# A nanobody against oyster perlucin-like isoform X1

The starting design is a nanobody (VHH) that rests all three binding loops, CDR1 to CDR3, on its target, perlucin-like isoform X1 from Ostrea edulis.

Target sequence: MTMSIMKTKILATCLVLVCSTTDGCGIGWLQFKDKCYLFTNTQASWGTAQIICGAFRSHLAEPKTKSESHCLMNHTDNLGGNFWIGISDIVKEGKWIYTSTQHPVVIHDFHPTNPNSQNISDCVALRHDYQGHWSDEPCHTTFYFICEKENVDHGLLIG

Starting nanobody: QVQLVESGGGLVQPGGSLRLSCAASGSISSFGVMGWYRQAPGKQRELVAHIILSDITEYADSVKGRFTISRDNAKNTVYLQMNSLKPEDTAVYYCNERNIVRVGIRIKDVDEDSSWGQGTQVTVSS

This is the structural model for those sequences.
């Protein structure tokens, strides 16, 4: 009873938090706490997606808390697509790292059947058919993707 | 609304080459993505190649090394050079323009909310 109630409250809190584009993230970017996320309208391989996010002075999304992960998962599920994030085990199989820092991931939200593809599926995507849960996928697959940047105060639009 | 006009399709033997052109008129977004999709009979439309943010290219695995996408910014035209053509490349090829930045649309609606040409047929057969 108590554990079920706590899980429900955490989930409800994440669902109630509404991303906004009006407070410094910019047009098309969704705000969650101190982060801005762009869910793109185009598909790319994982490596190309990282390059594209770089052009927005950002990187593929790197959820560091369960609340960040669940926010991304819920939005992915609502959009209905599959989205790359900035997590891979390309360097060493089974060792999932954040691409921007090369640090080991600190949370996991893999679907229970994943990871499931040794050495073939080295990149992580959020899958709609997994209700936004993480899946290991071949890095050359073209998916939509999520860019992330810090929510620094952008009271002035910079060009 | 961007208007897109494709040209360059036709009938070619396996191993042959074609060059598709897509001329765009009207205003193209600074976050624009221009590219080529194809649809074979009874199949869903699929990405072939596109240019993102004017100079970043992405190709479907099935065409890597054989197809090259390029853009002439002065003519506002995107080209698809198709070499080493195979029967499985037979399809209607569509030029597409879309904004990489999402504004309140679901994935199932992305294609309908983008700009499409009328398509050009490519047939690869002996």

Numbering runs sequentially along each chain, without an antibody scheme. In the binder's CDR3, I100 lies against target T40, T42 and F56, while I107 sits among target L79, F83 and Y144. In CDR2, H50 and E58 hydrogen-bond to the target loop spanning T42 to S45. Binder F31 in CDR1 and L53 in CDR2 both touch F56 on a target helix.

All structures and binding changes described here are computed, not measured. Each candidate is made from the best design so far and compared with it.

## CDR2 and CDR3 along the target's T40 to S45 loop

Q: Is the candidate with H to T at position 50 and I to Q at position 100 predicted to strengthen or weaken binding?

A: It is predicted to weaken it greatly. Binder H50 hydrogen-bonds to target T42 and the Q43 backbone, and binder I100 covers a partly nonpolar patch. With both replaced, the nanobody has no reliable placement. Shorter reach at 50 and added polarity at 100 may both hurt, but this candidate cannot separate them.

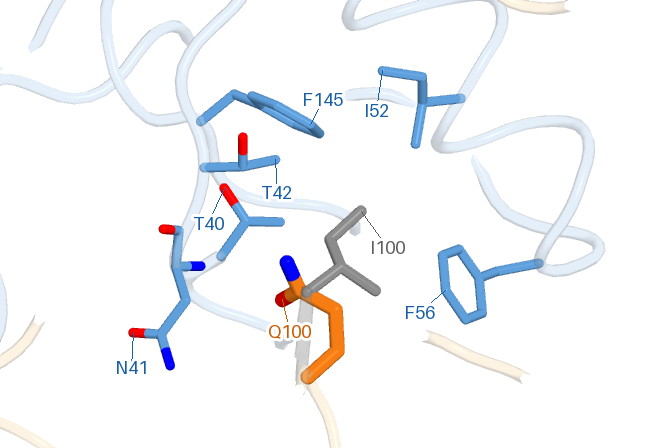
I to Q at position 100, overlaid on the earlier pose, with the old side chain gray, the new one orange and target residues including T40, T42 and F56 blue. The close-ups each come from a single predicted structure, whose polar contacts are dashed; the text follows the consensus of the predictions, so the two can differ.

Q: Would I to V at position 100 be considered an affinity-maturing change?

A: No, predicted affinity erodes sharply. Isoleucine touches target T40, T42 and F56 and shares a backbone hydrogen bond with target N41. Valine is similarly nonpolar and only one carbon smaller, yet no convincing complex emerges. The starting interface may depend on that extra bit of packing.

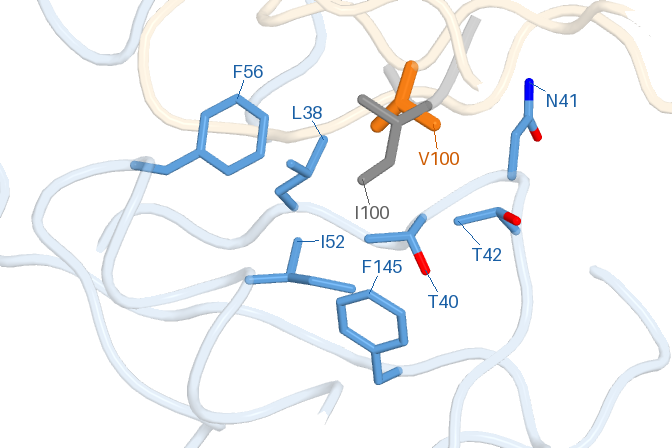
I to V at position 100, overlaid on the earlier pose, near target T40, N41, T42 and F56.

Q: Should I prioritize E to Q at position 58 when choosing which binders to make?

A: No, deprioritize it; predicted binding falls. Glutamate hydrogen-bonds to the side chains of target S45 and T48 and to the S45 backbone. Glutamine bonds only to the backbone, at target Q43 and S45, and binder R102 also loses touch with target N41. A carboxylate probably suits the two hydroxyl groups better than an amide does.

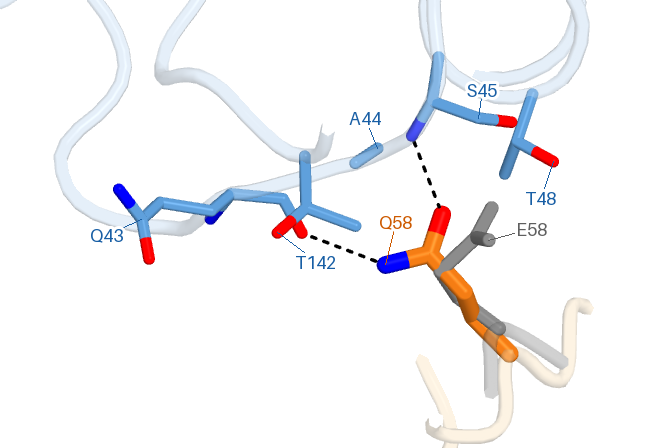
E to Q at position 58, beside target Q43, A44, S45 and T48.

Q: What is the net effect on binding of R to S at position 102?

A: Essentially none is predicted, and the mutation is not kept. Arginine leans on target N41, whereas serine hydrogen-bonds to it. One modest contact seems to substitute for the other, suggesting that the positive charge is dispensable.

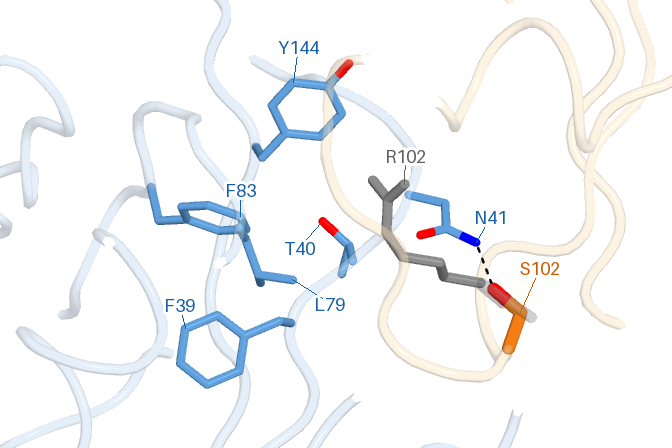
R to S at position 102, near target F39, T40 and N41.

## Target F56 and the neighbouring loop

Q: Is binding better after L to N at position 53, or not?

A: It is predicted to be worse. Leucine rests against the ring of target F56, while asparagine finds no lasting contact. A small polar amide is probably a poor replacement for hydrocarbon beside that ring.

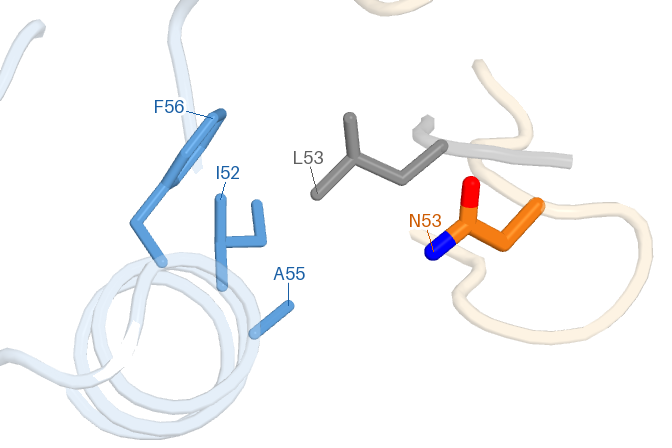
L to N at position 53, with target I52, A55 and F56.

Q: Is the interaction with the target likely to be reinforced by F to L at position 31?

A: No, it is expected to be badly undermined. Phenylalanine touches target F56, but leucine makes no stable contact. The nanobody shifts, costing binder H50 its bond to the target Q43 backbone and binder E58 its packing on target A44 and S45. The ring at 31 may help orient the whole binder.

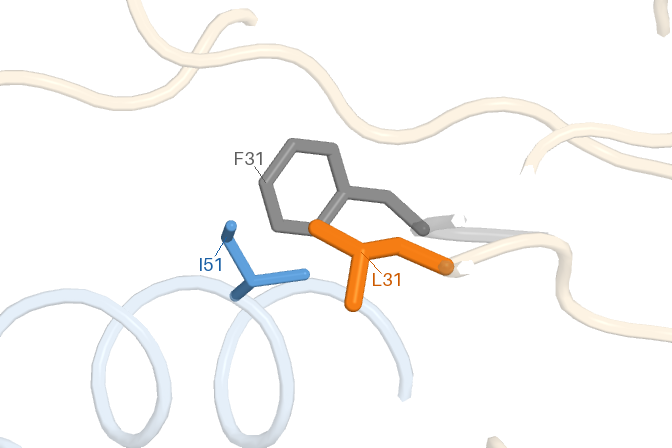
F to L at position 31, with the old binder overlaid on the new pose, near target I51.

Q: Is I to N at position 100 predicted to strengthen or weaken binding?

A: It is predicted to weaken it severely. Isoleucine nestles against target T40, T42 and F56, whereas the asparagine candidate has no dependable pose. The threonine methyl groups and phenyl ring likely favor a nonpolar partner.

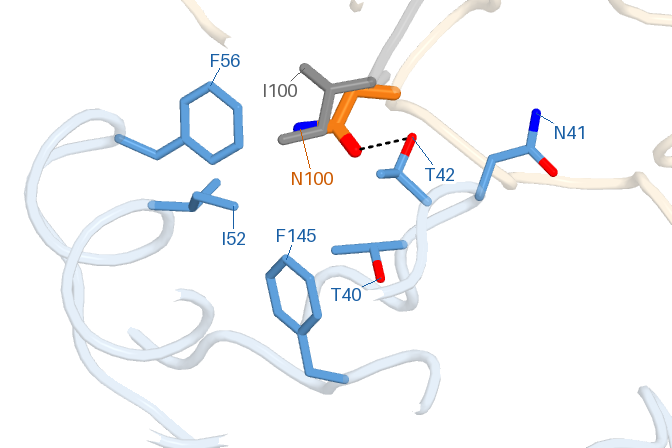
I to N at position 100, near target T40, N41, T42 and F56.

Q: Would E to W at position 58 count as an affinity-maturing change?

A: No, computed affinity drops steeply. Glutamate fits among target A44, S45, T48 and T142, and with tryptophan the binder cannot be placed with confidence. The large ring cannot accept the same hydrogen bonds and may also crowd the site.

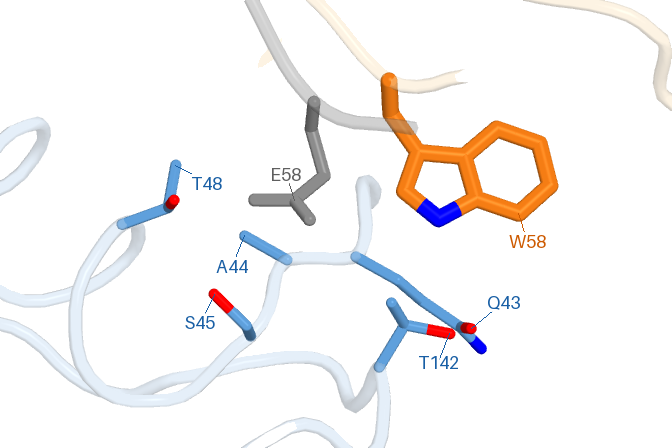
E to W at position 58, beside target A44, S45, T48 and T142.

Q: Should I prioritize F to H at position 31 together with I to V at position 105?

A: There is no particular reason to; predicted binding is about unchanged, and neither is kept. Histidine preserves the contact with target F56 that leucine loses, which suggests a flat ring matters there. Binder I105 only grazes target N41 and L79, and valine grazes just L79. Binder E58 stops packing against target S45, with no evident net cost.

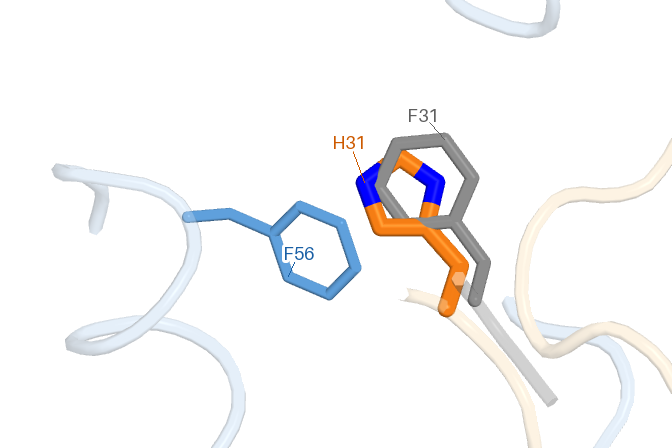
F to H at position 31, beside target F56.

## CDR3 around target N41 and Y144

Q: What is the net effect of V to A at position 103 with V to R at position 110?

A: No real change in binding is predicted, so the starting design stays. Alanine touches target G28, where V103 has no lasting contact. V110 simply rests on target N41, while arginine adds hydrogen bonds to it and to the target T40 backbone and reaches target Y144. Binder R98 also meets N41, but binder I107 loses target F83. The gains and losses may cancel.

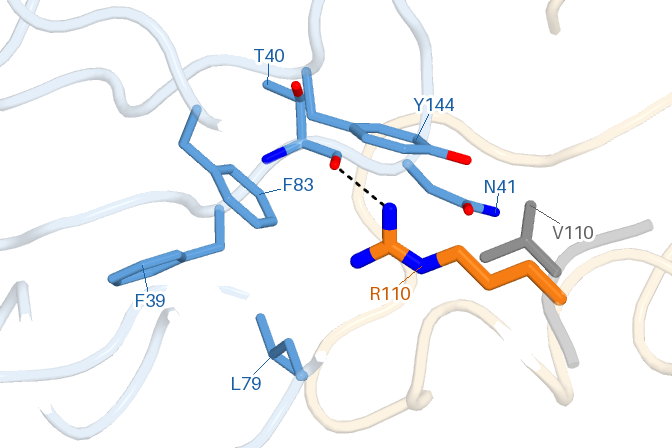
V to R at position 110, near target T40, N41, F83 and Y144.

Q: Is binding better after V to Q at position 110, or not?

A: Better, yes, according to the prediction. Valine's contact with target N41 gives way to a hydrogen bond from glutamine to target Y144. Binder R98 now lies against N41, although binder I56 loses target I52. A longer, neutral polar side chain plausibly suits the tyrosine hydroxyl. Q110 is carried forward in the best design so far.

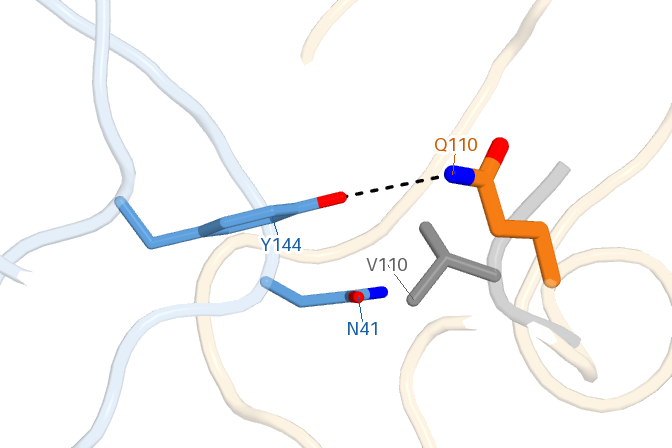
V to Q at position 110, with target N41 and Y144.

Q: With Q110 in place, would I to V at position 100 be an affinity-maturing change?

A: Yes, it is predicted to mature affinity, and V100 is kept. Valine retains isoleucine's contacts with target T40, T42 and F56 and the backbone bond to target N41. Binder V101 now also reaches F56, and binder R102 lies against T40. The smaller side chain may let its neighbours settle closer. The same mutation fares very badly in the starting design, so its effect appears to depend on Q110.

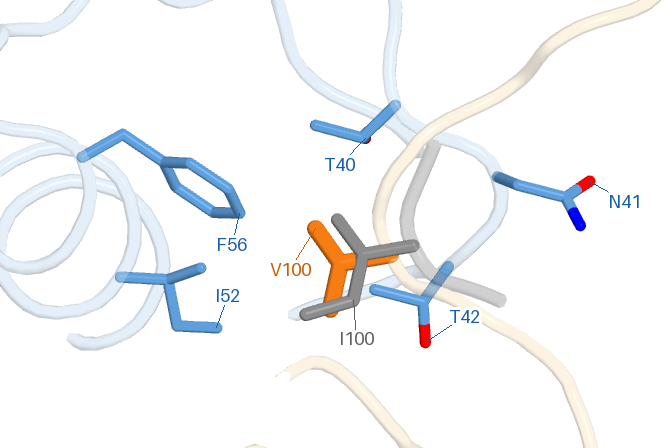
I to V at position 100, among target T40, N41, T42 and F56.

Q: Is R to Y at position 102 predicted to strengthen or weaken binding?

A: It is predicted to weaken it greatly. In the best design so far, arginine hydrogen-bonds to target N41 and the backbone of target F39 and T40, and touches target L79. Tyrosine leaves the complex without a trustworthy pose. A rigid ring probably cannot fit where a flexible chain can bend.

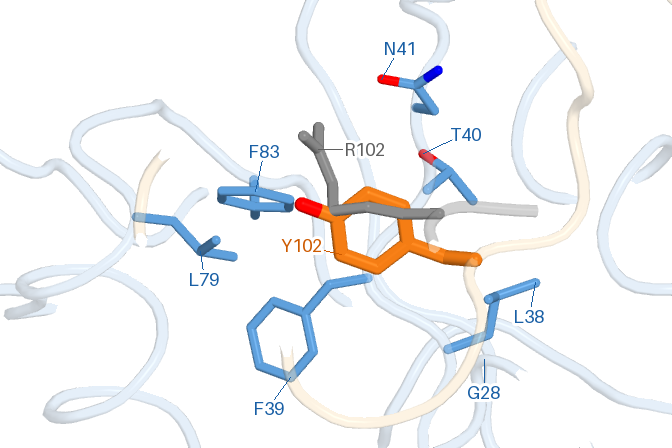
R to Y at position 102, overlaid on the earlier pose, near target F39, T40, N41 and L79.

## The CDR2 face and the CDR3 contact with target F39

Q: Would L to R at position 53 be considered affinity-maturing?

A: No, predicted affinity erodes heavily. By now leucine only brushes target I52 and A55, and arginine brushes just A55. Binder I56 gains target I51, while binder R102 loses its hydrogen bond to target N41. Charge beside a nonpolar stretch of helix may be unfavorable, but these small contact changes do not explain so large a loss.

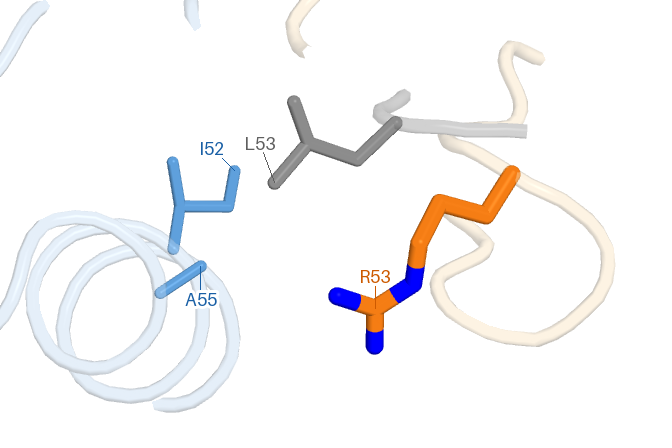
L to R at position 53, beside target I52 and A55.

Q: Should I prioritize R to G at position 102 together with E to R at position 112?

A: Yes, prioritize the pair; predicted binding rises, and both are carried forward. Glycine gives up arginine's side-chain contacts and forms a backbone-to-backbone hydrogen bond with target F39. Binder I56, V101 and Q110 gain contact with target I52, G28 and N41 respectively, while binder N99 loses its backbone bond to N41. Glycine may let the loop lie closer. Neither residue at 112 holds a target contact, but the charge reversal could act indirectly, so neither mutation can take sole credit.

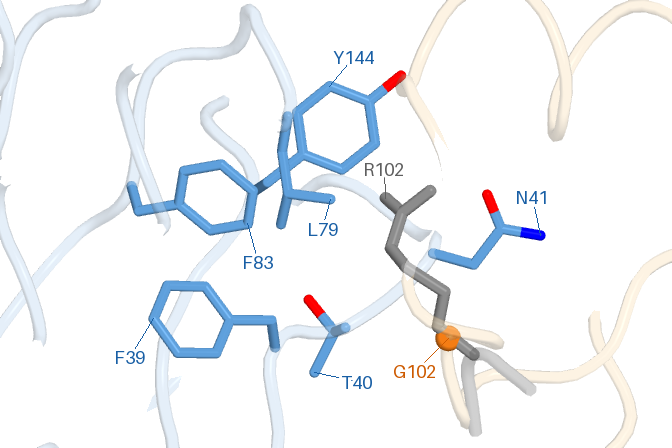
R to G at position 102, near target F39, T40, N41 and L79.

Q: What is the net effect on binding of H to Y at position 50?

A: A large net loss is predicted. Histidine lies against target Q43 and hydrogen-bonds to its backbone, while the tyrosine candidate finds no reliable placement. The longer ring may be too big for this part of the interface.

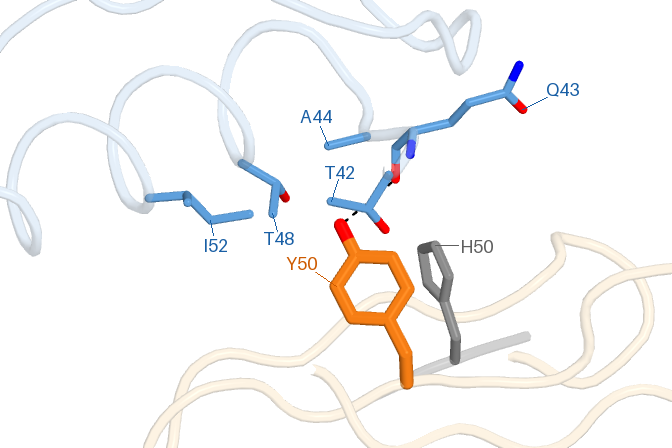
H to Y at position 50, near target T42, Q43 and A44.

Q: Is binding better after G to Y at position 102, or not?

A: It is predicted to be far worse. Glycine's backbone bond to target F39 disappears, and tyrosine only skims target G28, F39 and N41. Binder V101 also loses target L38, as though the ring props the loop away from the surface.

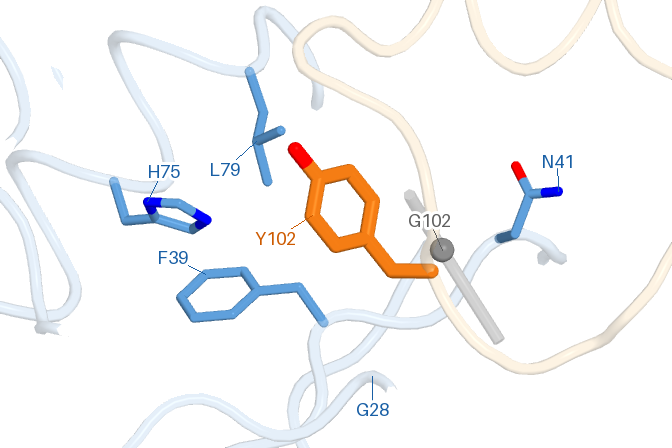
G to Y at position 102, with the old binder overlaid on the new pose, near target G28, F39 and N41.

## The whole interface

The best design overall carries I to V at position 100, R to G at position 102, V to Q at position 110 and E to R at position 112, all in CDR3. It is predicted to bind far better than the start, and its interface is modelled with confidence.

Final nanobody: QVQLVESGGGLVQPGGSLRLSCAASGSISSFGVMGWYRQAPGKQRELVAHIILSDITEYADSVKGRFTISRDNAKNTVYLQMNSLKPEDTAVYYCNERNVVGVGIRIKDQDRDSSWGQGTQVTVSS

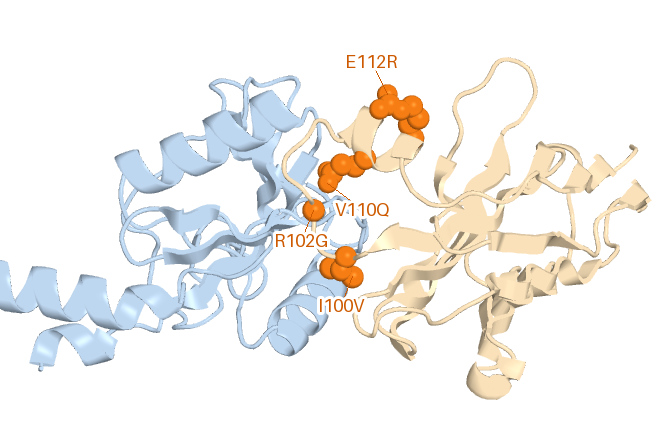
The final complex, with the target pale blue, the binder pale orange and the side chains that differ from the start as orange spheres.

The predictions favor a CDR3 that pairs its backbone with the target's: binder V100 with target N41, G102 with target F39, and I107 with target L79. Branched nonpolar side chains at binder 100, 101 and 107 supply the packing, including contacts with target F56, L38 and F83. Glutamine is favored at 110, and valine outperforms isoleucine at 100 only in the design that has it. Glycine at 102 is favored in combination with R112.

In the other loops, the predictions favor keeping a flat ring at 31 against target F56, histidine at 50 beside target Q43, leucine at 53 by the helix, and glutamate at 58 for the hydroxyls of target S45 and T48.

They disfavor polar side chains at 53 and 100, leucine at 31, loss of the carboxylate at 58, and large aromatic rings at 50, 58 and 102. Extra contacts alone do not ensure better predicted binding, and a mutation that fares poorly in one design can be worth another try once its loop has changed.